# Side-chain replacements in a nanobody directed at a phenylalanine–tRNA ligase B5 domain

The target was the B5 domain of the phenylalanine–tRNA ligase beta subunit from *Thermotoga maritima*.

Target sequence: IEPKKVMLRKARIEKILGTKVEEPGDILRRLEFQVEDRGDSYEVLVPTFRPDVEREIDLIEEIGRIYGYEKVES

Starting nanobody (VHH), numbered sequentially along the chain: QVQLVESGGGLVQPGGSLRLSCAASGSLGRRVLVGWYRQAPGEQRESVASMNMFGFENYADSVKGRFTISRDNAKNTVALQMNSLKPEDTAVYYCHAIVIGYDDDEEYWGQGTQVTVSS

Here is the predicted structure of the unmutated complex.
């Protein structure tokens, strides 16, 4: 079984989440994704233990979930 | 196709309150960003408030503490509670939604509702 490769557009992250996310690649790396910065996009290799992550939107959801917990303001 | 229809605009005195409502013609689904924009004459349209698919809210600095966005999934509505209104809040307010697909997103705008804050 080989890791899936998913392209992630940087502009789409902010558009969909409605907020700027500092260092979204680092969020994914902490979740054990391999991330290469291609300028306007990231090239992401999905760990084989994450068969639930197949598409760009799945990555954006992971970013948004983690970022939201870390940036909760009272 | 989704239609967004705003209501609740009007004329109000400074310090007053208004509640805007936006009805969607169909379910927006789970993967959605909803929000409110406003545009004063001669100005560019600016974001006022938004709520993402996780329920996290964002507000323009000029309205923080005075405006609150909310969503009622059962009624397919998005609301904006506007308190402590100031003349600078005078604008046309637009309901906004981005329905998120796999590769493409569909963006929808309401027709706008006028809010006027004046003595």
């Amino acid at each position: 079984i080989e890791p899936k490769k998913v392209m992630l557009r940087k502009a789409r992250i902010e558009k969909i989440l409605g907020t700027k996310v500092e260092e979204p690649g680092d969020i994914l790396r902490r979740l054990e994704f391999q991330v290469e910065d291609r300028g306007d996009s990231y090239e992401v290799l999905v760990p084989t233990f994450r068969p639930d992550v197949e598409r760009e939107i799945d990555l954006i959801e992971e970013i948004g979930r983690i970022y939201g917990y870390e940036k909760v303001e009272s | 196709q989704v239609q967004l229809v705003e209501s609740g605009g009007g004329l109000v005195q400074p310090g007053g309150s208004l509640r805007l409502s936006c009805a969607a013609s169909g379910s927006l689904g789970r993967r959605v960003l909803v929000g409110w924009y406003r545009q004063a004459p001669g100005e560019q349209r600016e974001s006022v408030a938004s709520m993402n698919m996780f329920g996290f809210e964002n507000y323009a600095d000029s309205v923080k503490g005075r405006f609150t966005i909310s969503r009622d999934n059962a009624k397919n509505t998005v609301a904006l509670q506007m308190n402590s209104l100031k003349p600078e809040d005078t604008a046309v307010y637009y309901c906004h939604a981005i329905v998120i697909g796999y590769d493409d997103d569909e963006e929808y705008w309401g027709q706008g509702t006028q809010v006027t804050v004046s003595s």

All structures and effects on binding described here were computed, and none was measured experimentally.

## Design 1: N58S and D105S

The binder bearing N58S and D105S was predicted to engage the target less tightly than the starting baseline. In CDR2, S58 gained a hydrogen bond to the backbone of target G18. In CDR3, salt bridges from D105 to target R12 and K15 gave way to a hydrogen bond with R12, and binder residues 101–103 lost their backbone hydrogen bonds to the target. These losses may have outweighed the gain.

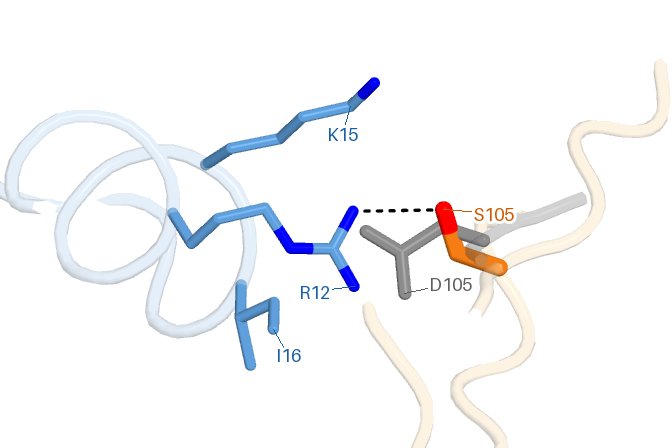
D105S with target R12, K15 and I16, showing the old side chain in gray, the new one in orange and target residues in blue. These views use one predicted model apiece and draw its polar contacts as dashes; some don't hold up in repeat predictions, and the text doesn't count them.

## Design 2: D105N

With D105N, the binder's modelled hold on the target loosened. Asparagine, similar in size but neutral, hydrogen-bonded to target R12 without forming either salt bridge, and binder Y102 and D103 lost backbone hydrogen bonds. Removing the charge without adding other contacts probably left CDR3 less well anchored.

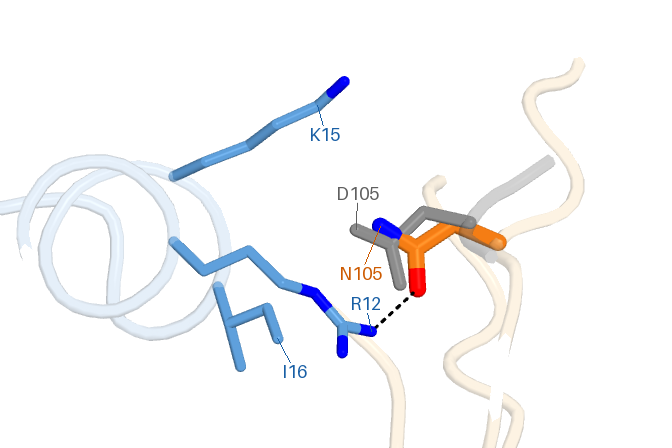
D105N beside target R12, K15 and I16.

## Design 3: D103V

Following D103V in CDR3, the binder was expected to bind more weakly. The backbone hydrogen bond to target R9 persisted, so the contacts did not explain the decline. A branched, nonpolar side chain may have suited this part of the loop poorly.

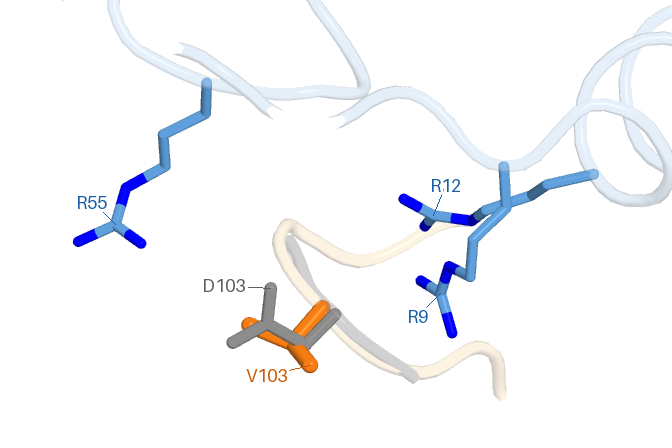
D103V with target R9, R12 and R55.

## Design 4: S50Q and F54D

For S50Q and F54D in CDR2, predicted binding fell far below the baseline, and the complex could not be modelled reliably. Binder S50 had only grazed target G18, whereas F54 had rested against helical target residues E61, G64 and R65. Losing the ring and placing an acid near E61 plausibly hurt, although neither replacement was tested alone.

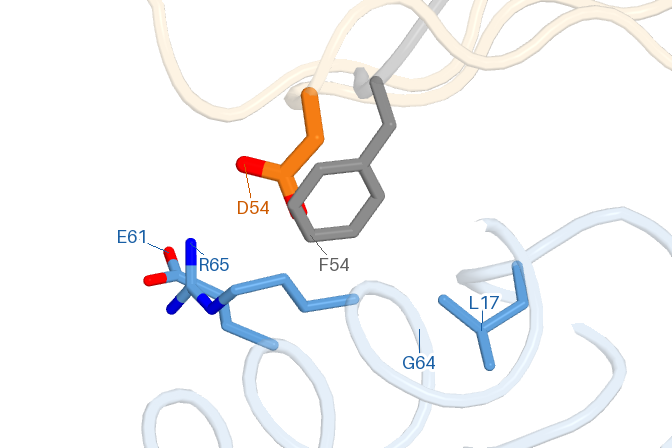
F54D with target L17, E61, G64 and R65.

## Design 5: F56M and I100V

The binder bearing F56M and I100V was predicted to engage the target more tightly than the baseline. In CDR2, flexible M56 lay against target Y67, whereas phenylalanine had contacted G68. In CDR3, the smaller V100 preserved packing with target I16 and I57. Their contributions could not be separated, and both were carried forward.

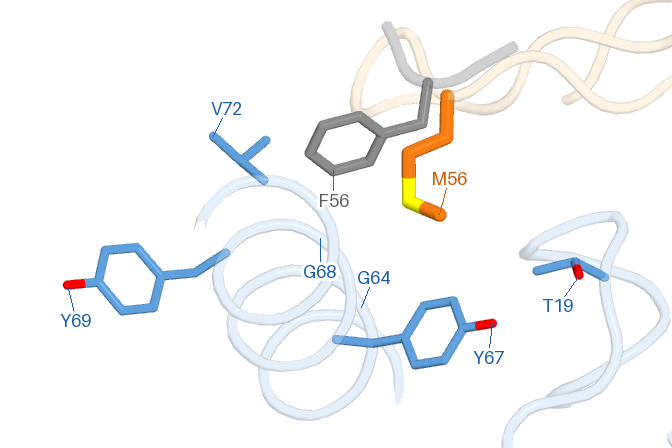
F56M near target T19, G64, Y67 and G68.

## Design 6: D103G

With D103G, the computed hold on the target was essentially unchanged, and the replacement was not kept. Glycine retained the backbone hydrogen bond to target R9, although binder Y102 lost its bond to target R12. The aspartate side chain thus appeared dispensable, suggesting that the earlier penalty arose from valine itself.

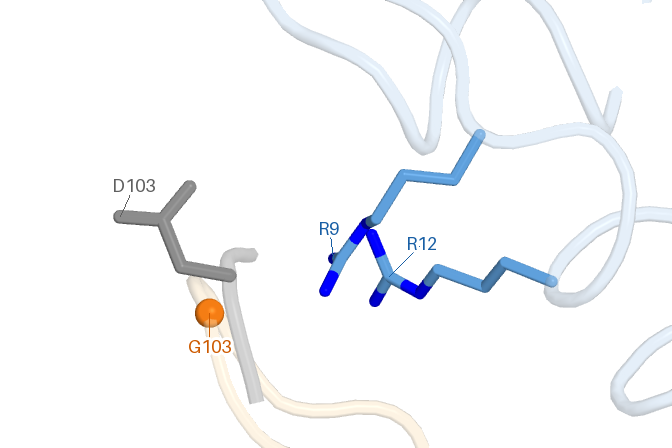
D103G with target R9 and R12.

## Design 7: V32S

Following V32S in CDR1, the binder was expected to bind more strongly, and this design became the baseline. Neither valine nor serine made a lasting target contact, but binder E107 gained a salt bridge to target K15. The benefit was presumably indirect, perhaps through altered loop positioning.

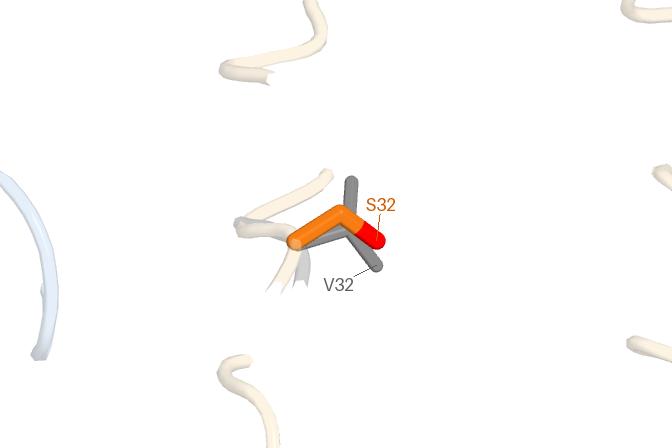
V32S, with no target residue near enough to be drawn.

## Design 8: N52S

For N52S in CDR2, predicted binding was greatly weakened. N52 had both packed against target L17 and hydrogen-bonded to its backbone, whereas serine hardly reached it. Contacts from binder L33 to target G18 and from binder E107 to target K15 also disappeared. Serine was probably too short to maintain this anchor.

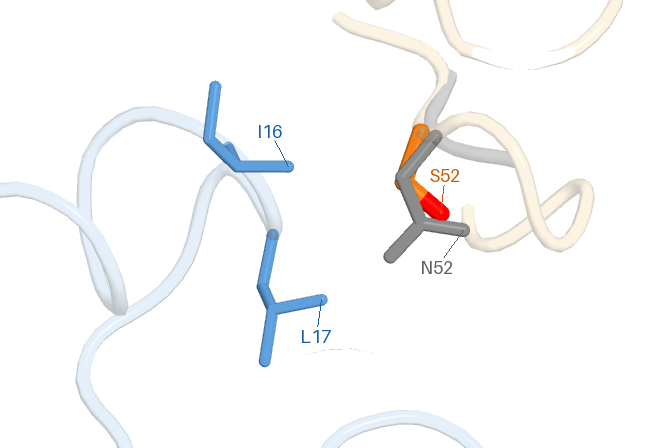
N52S beside target I16 and L17.

## Design 9: F54Y and G101A

The binder bearing F54Y and G101A was predicted to engage the target far less tightly than the baseline. Y54 gained a hydrogen bond to the backbone of target E61 but lost contact with target L17, while A101 kept its backbone bond to target R12. Binder M56 reached target G68, and binder E107 lost its salt bridge. Either enlarged residue could have disturbed the fit.

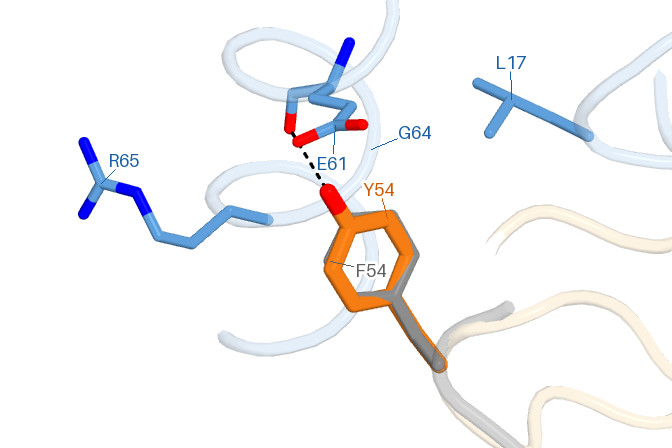
F54Y with target L17, E61, G64 and R65.

## Design 10: R31N and Y102I

With R31N and Y102I, the modelled hold loosened sharply. In CDR1, R31 had lain against target I57 and formed salt bridges with target D58 and E61, but asparagine merely brushed E61. Binder I102 lacked the tyrosine's contact with target R55, and binder R30 and E107 lost their salt bridges. Lost charge pairing with the acidic helix was a likely contributor.

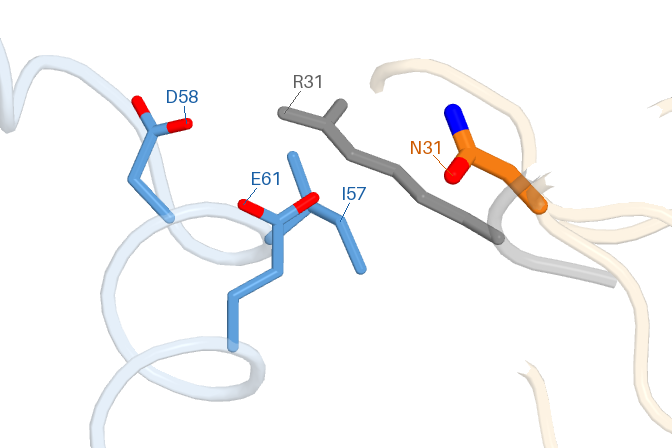
R31N with target I57, D58 and E61.

## Design 11: R30K and F54Y

Following R30K and F54Y, the binder was expected to bind much more weakly. Despite its positive charge, K30 did not reproduce the arginine's salt bridge to target E61, perhaps because lysine has a shorter reach. Binder Y54 kept its packing and bonded to the E61 backbone, and binder M56 gained contact with target G68, but these additions evidently did not compensate.

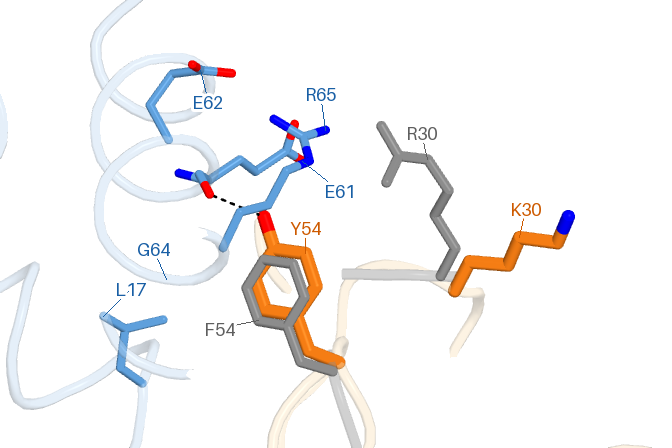
F54Y and R30K with target L17, E61, E62, G64 and R65.

## Design 12: M53I and M56F

For M53I and M56F, predicted binding dropped far below the baseline. Binder I53 contacted target I16 as well as E61, and the restored F56 moved from target Y67 back to G68. Binder L33 lost contact with target G18, and binder E107 with target K15. Branching at position 53, the reversion at 56, or both may have shifted the interface.

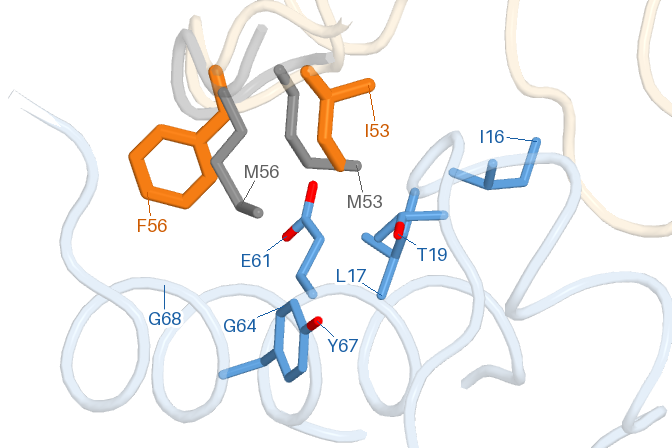
M53I and M56F with target I16, E61, Y67 and G68.

## Design 13: S50P and F54Y

The binder bearing S50P and F54Y was predicted to engage the target much less tightly. P50 made no stable contact, and Y54 bonded to the backbone of target E61 but retained packing only with G64. Binder L33 shifted from target G18 to I16, and binder E107 lost its salt bridge. Proline may have distorted the backbone supporting CDR2.

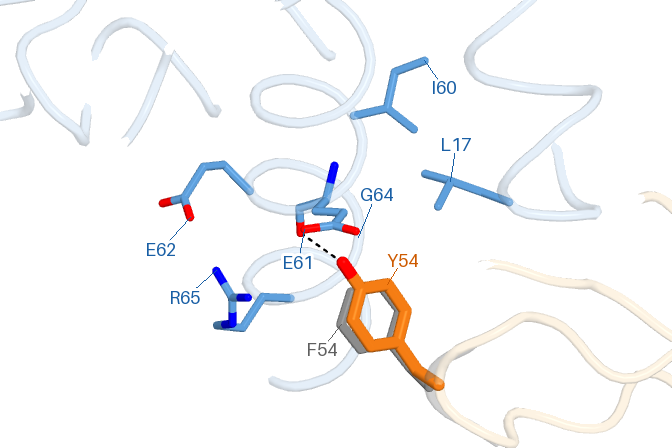
F54Y among target L17, I60, E61, G64 and R65.

## Design 14: F54Y and Y102D

With F54Y and Y102D, the computed hold loosened greatly. Binder D102 formed a salt bridge with target R55 in place of packing there and a backbone bond to target R12. Binder Y54 kept its packing and again bonded to target E61, while binder E107 lost its salt bridge. Every design containing F54Y had fared much worse, casting suspicion on the added hydroxyl, although it was never tested alone.

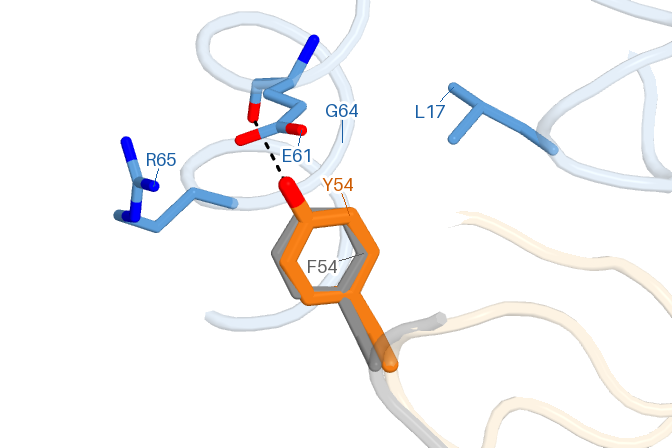
F54Y beside target L17, E61, G64 and R65.

## Design 15: N58R and D104E

For N58R and D104E, predicted binding was about level with the baseline, and neither was kept. Binder R58 packed against and hydrogen-bonded to target T19, while E104 gave up the aspartate's marginal contacts with target R9 and R12. Binder E107 lost its salt bridge here too, so that loss alone seemed unlikely to explain the earlier large declines.

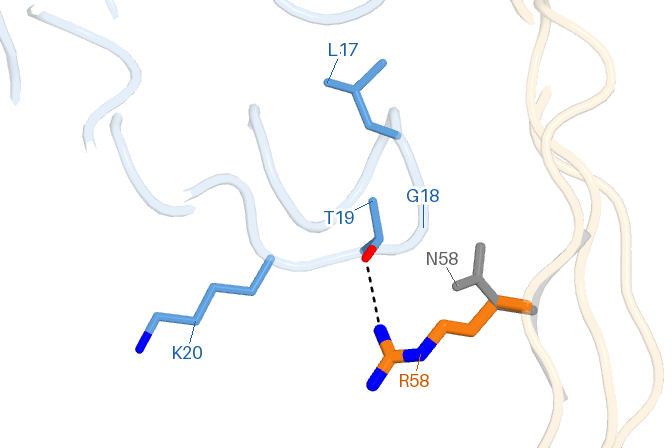
N58R with target L17, G18, T19 and K20.

## Design 16: S50F

The binder bearing S50F was predicted to engage the target less tightly than the baseline. Serine had lightly touched target G18, and phenylalanine found no persistent partner. The contacts explained little, although the bulky ring may have crowded neighbouring binder residues.

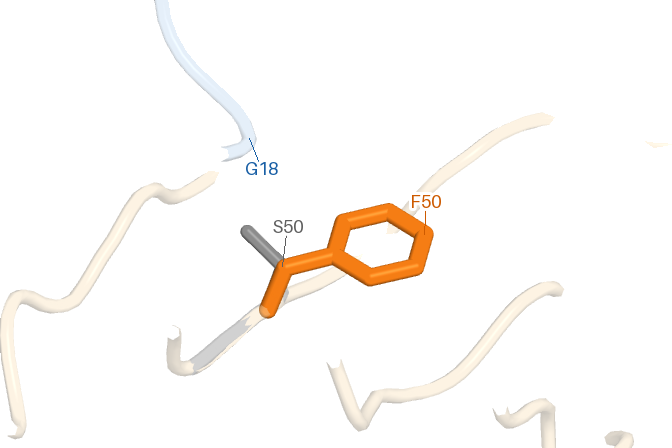
S50F with target G18.

## Design 17: Y102W

With Y102W, the modelled hold was about the same, and tyrosine was retained. Tryptophan preserved the backbone bond to target R12 and the packing with target R55, and also reached target I57. The extra aromatic surface apparently brought no net benefit.

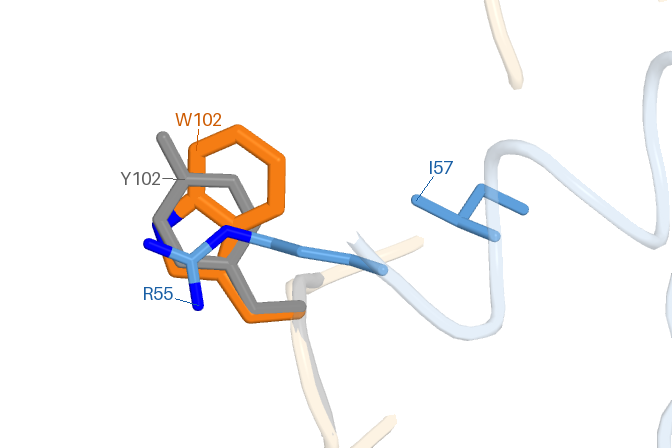
Y102W with target R55 and I57.

## Design 18: Y102H and D105Y

Following Y102H and D105Y, the binder was expected to bind more strongly, and both replacements were carried forward. Y105 exchanged a salt bridge with target R12 for packing against target R12, I16, E56 and I57 and a hydrogen bond to E56. H102 only skimmed target R55 and lacked the backbone bond to R12.

Binder L33 and I98 gained contact with target I16, and binder D104 formed a salt bridge with target R9. Binder F54, V100 and G101 lost contacts with target L17, I16 and R12, respectively. Unlike serine or asparagine, tyrosine at 105 may have more than repaid the lost charge through packing, although its effect was not isolated.

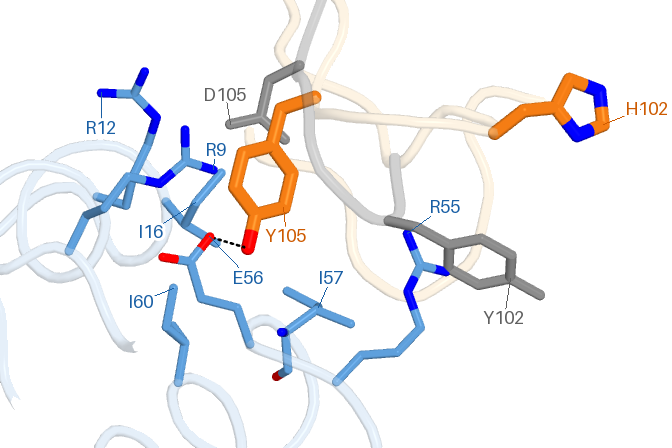
D105Y and Y102H with target R9, R12, I16, R55, E56 and I57.

## Design 19: L33I and F54G

For L33I and F54G, predicted binding was greatly weakened, and no dependable binding arrangement emerged. Binder L33 had rested on target I16 and G18, and binder F54 on target E61, G64 and R65. As in design 4, removal of the ring was a plausible cause, but the accompanying replacement could have contributed.

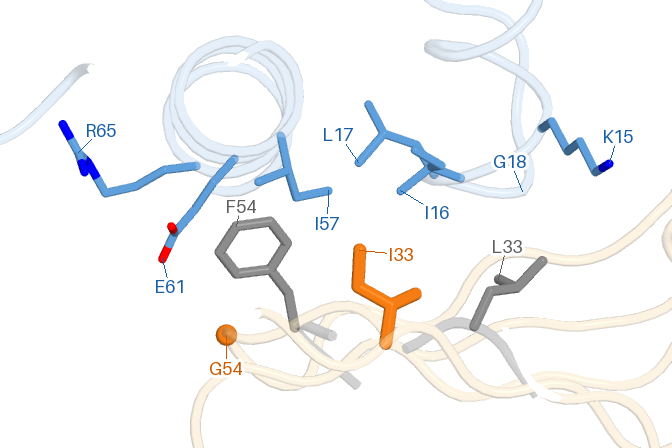
L33I and F54G with target I16, G18, E61 and R65.

## Final design and target preferences

Design 18 was the best overall, carrying V32S, F56M, I100V, Y102H and D105Y. Its interface was modelled with confidence, and its predicted binding was far stronger than that of the starting nanobody.

Final sequence: QVQLVESGGGLVQPGGSLRLSCAASGSLGRRSLVGWYRQAPGEQRESVASMNMFGMENYADSVKGRFTISRDNAKNTVALQMNSLKPEDTAVYYCHAIVVGHDDYEEYWGQGTQVTVSS

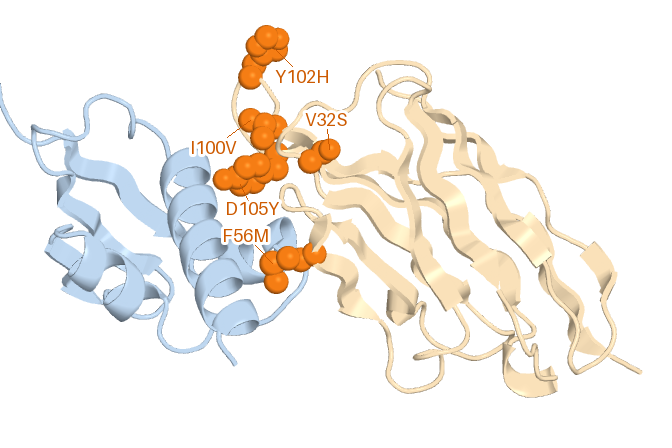
The final complex, with the target in pale blue, the binder in pale orange and side chains differing from the start as orange spheres.

The predictions favored arginines at binder positions 30 and 31 facing the acidic patch of target D58 and E61, asparagine at 52 reaching the backbone of target L17, and phenylalanine at 54 against target E61, G64 and R65. Nonpolar binder residues L33, M53, M56, I98 and V100 supplied the surrounding packing, and serine was preferred to valine at 32 despite making no steady contact. In CDR3, the preferred combination placed tyrosine at 105 against target R12, I16, E56 and I57, with histidine at 102 and acids at 104 and 107 pairing with target R9 and K15.

The predictions disfavored serine at binder position 52, phenylalanine at 50, valine at 103 and small neutral residues at 105. Replacing binder R30, R31 or F54 also appeared best avoided, even with similar side chains, although that evidence came only from paired replacements.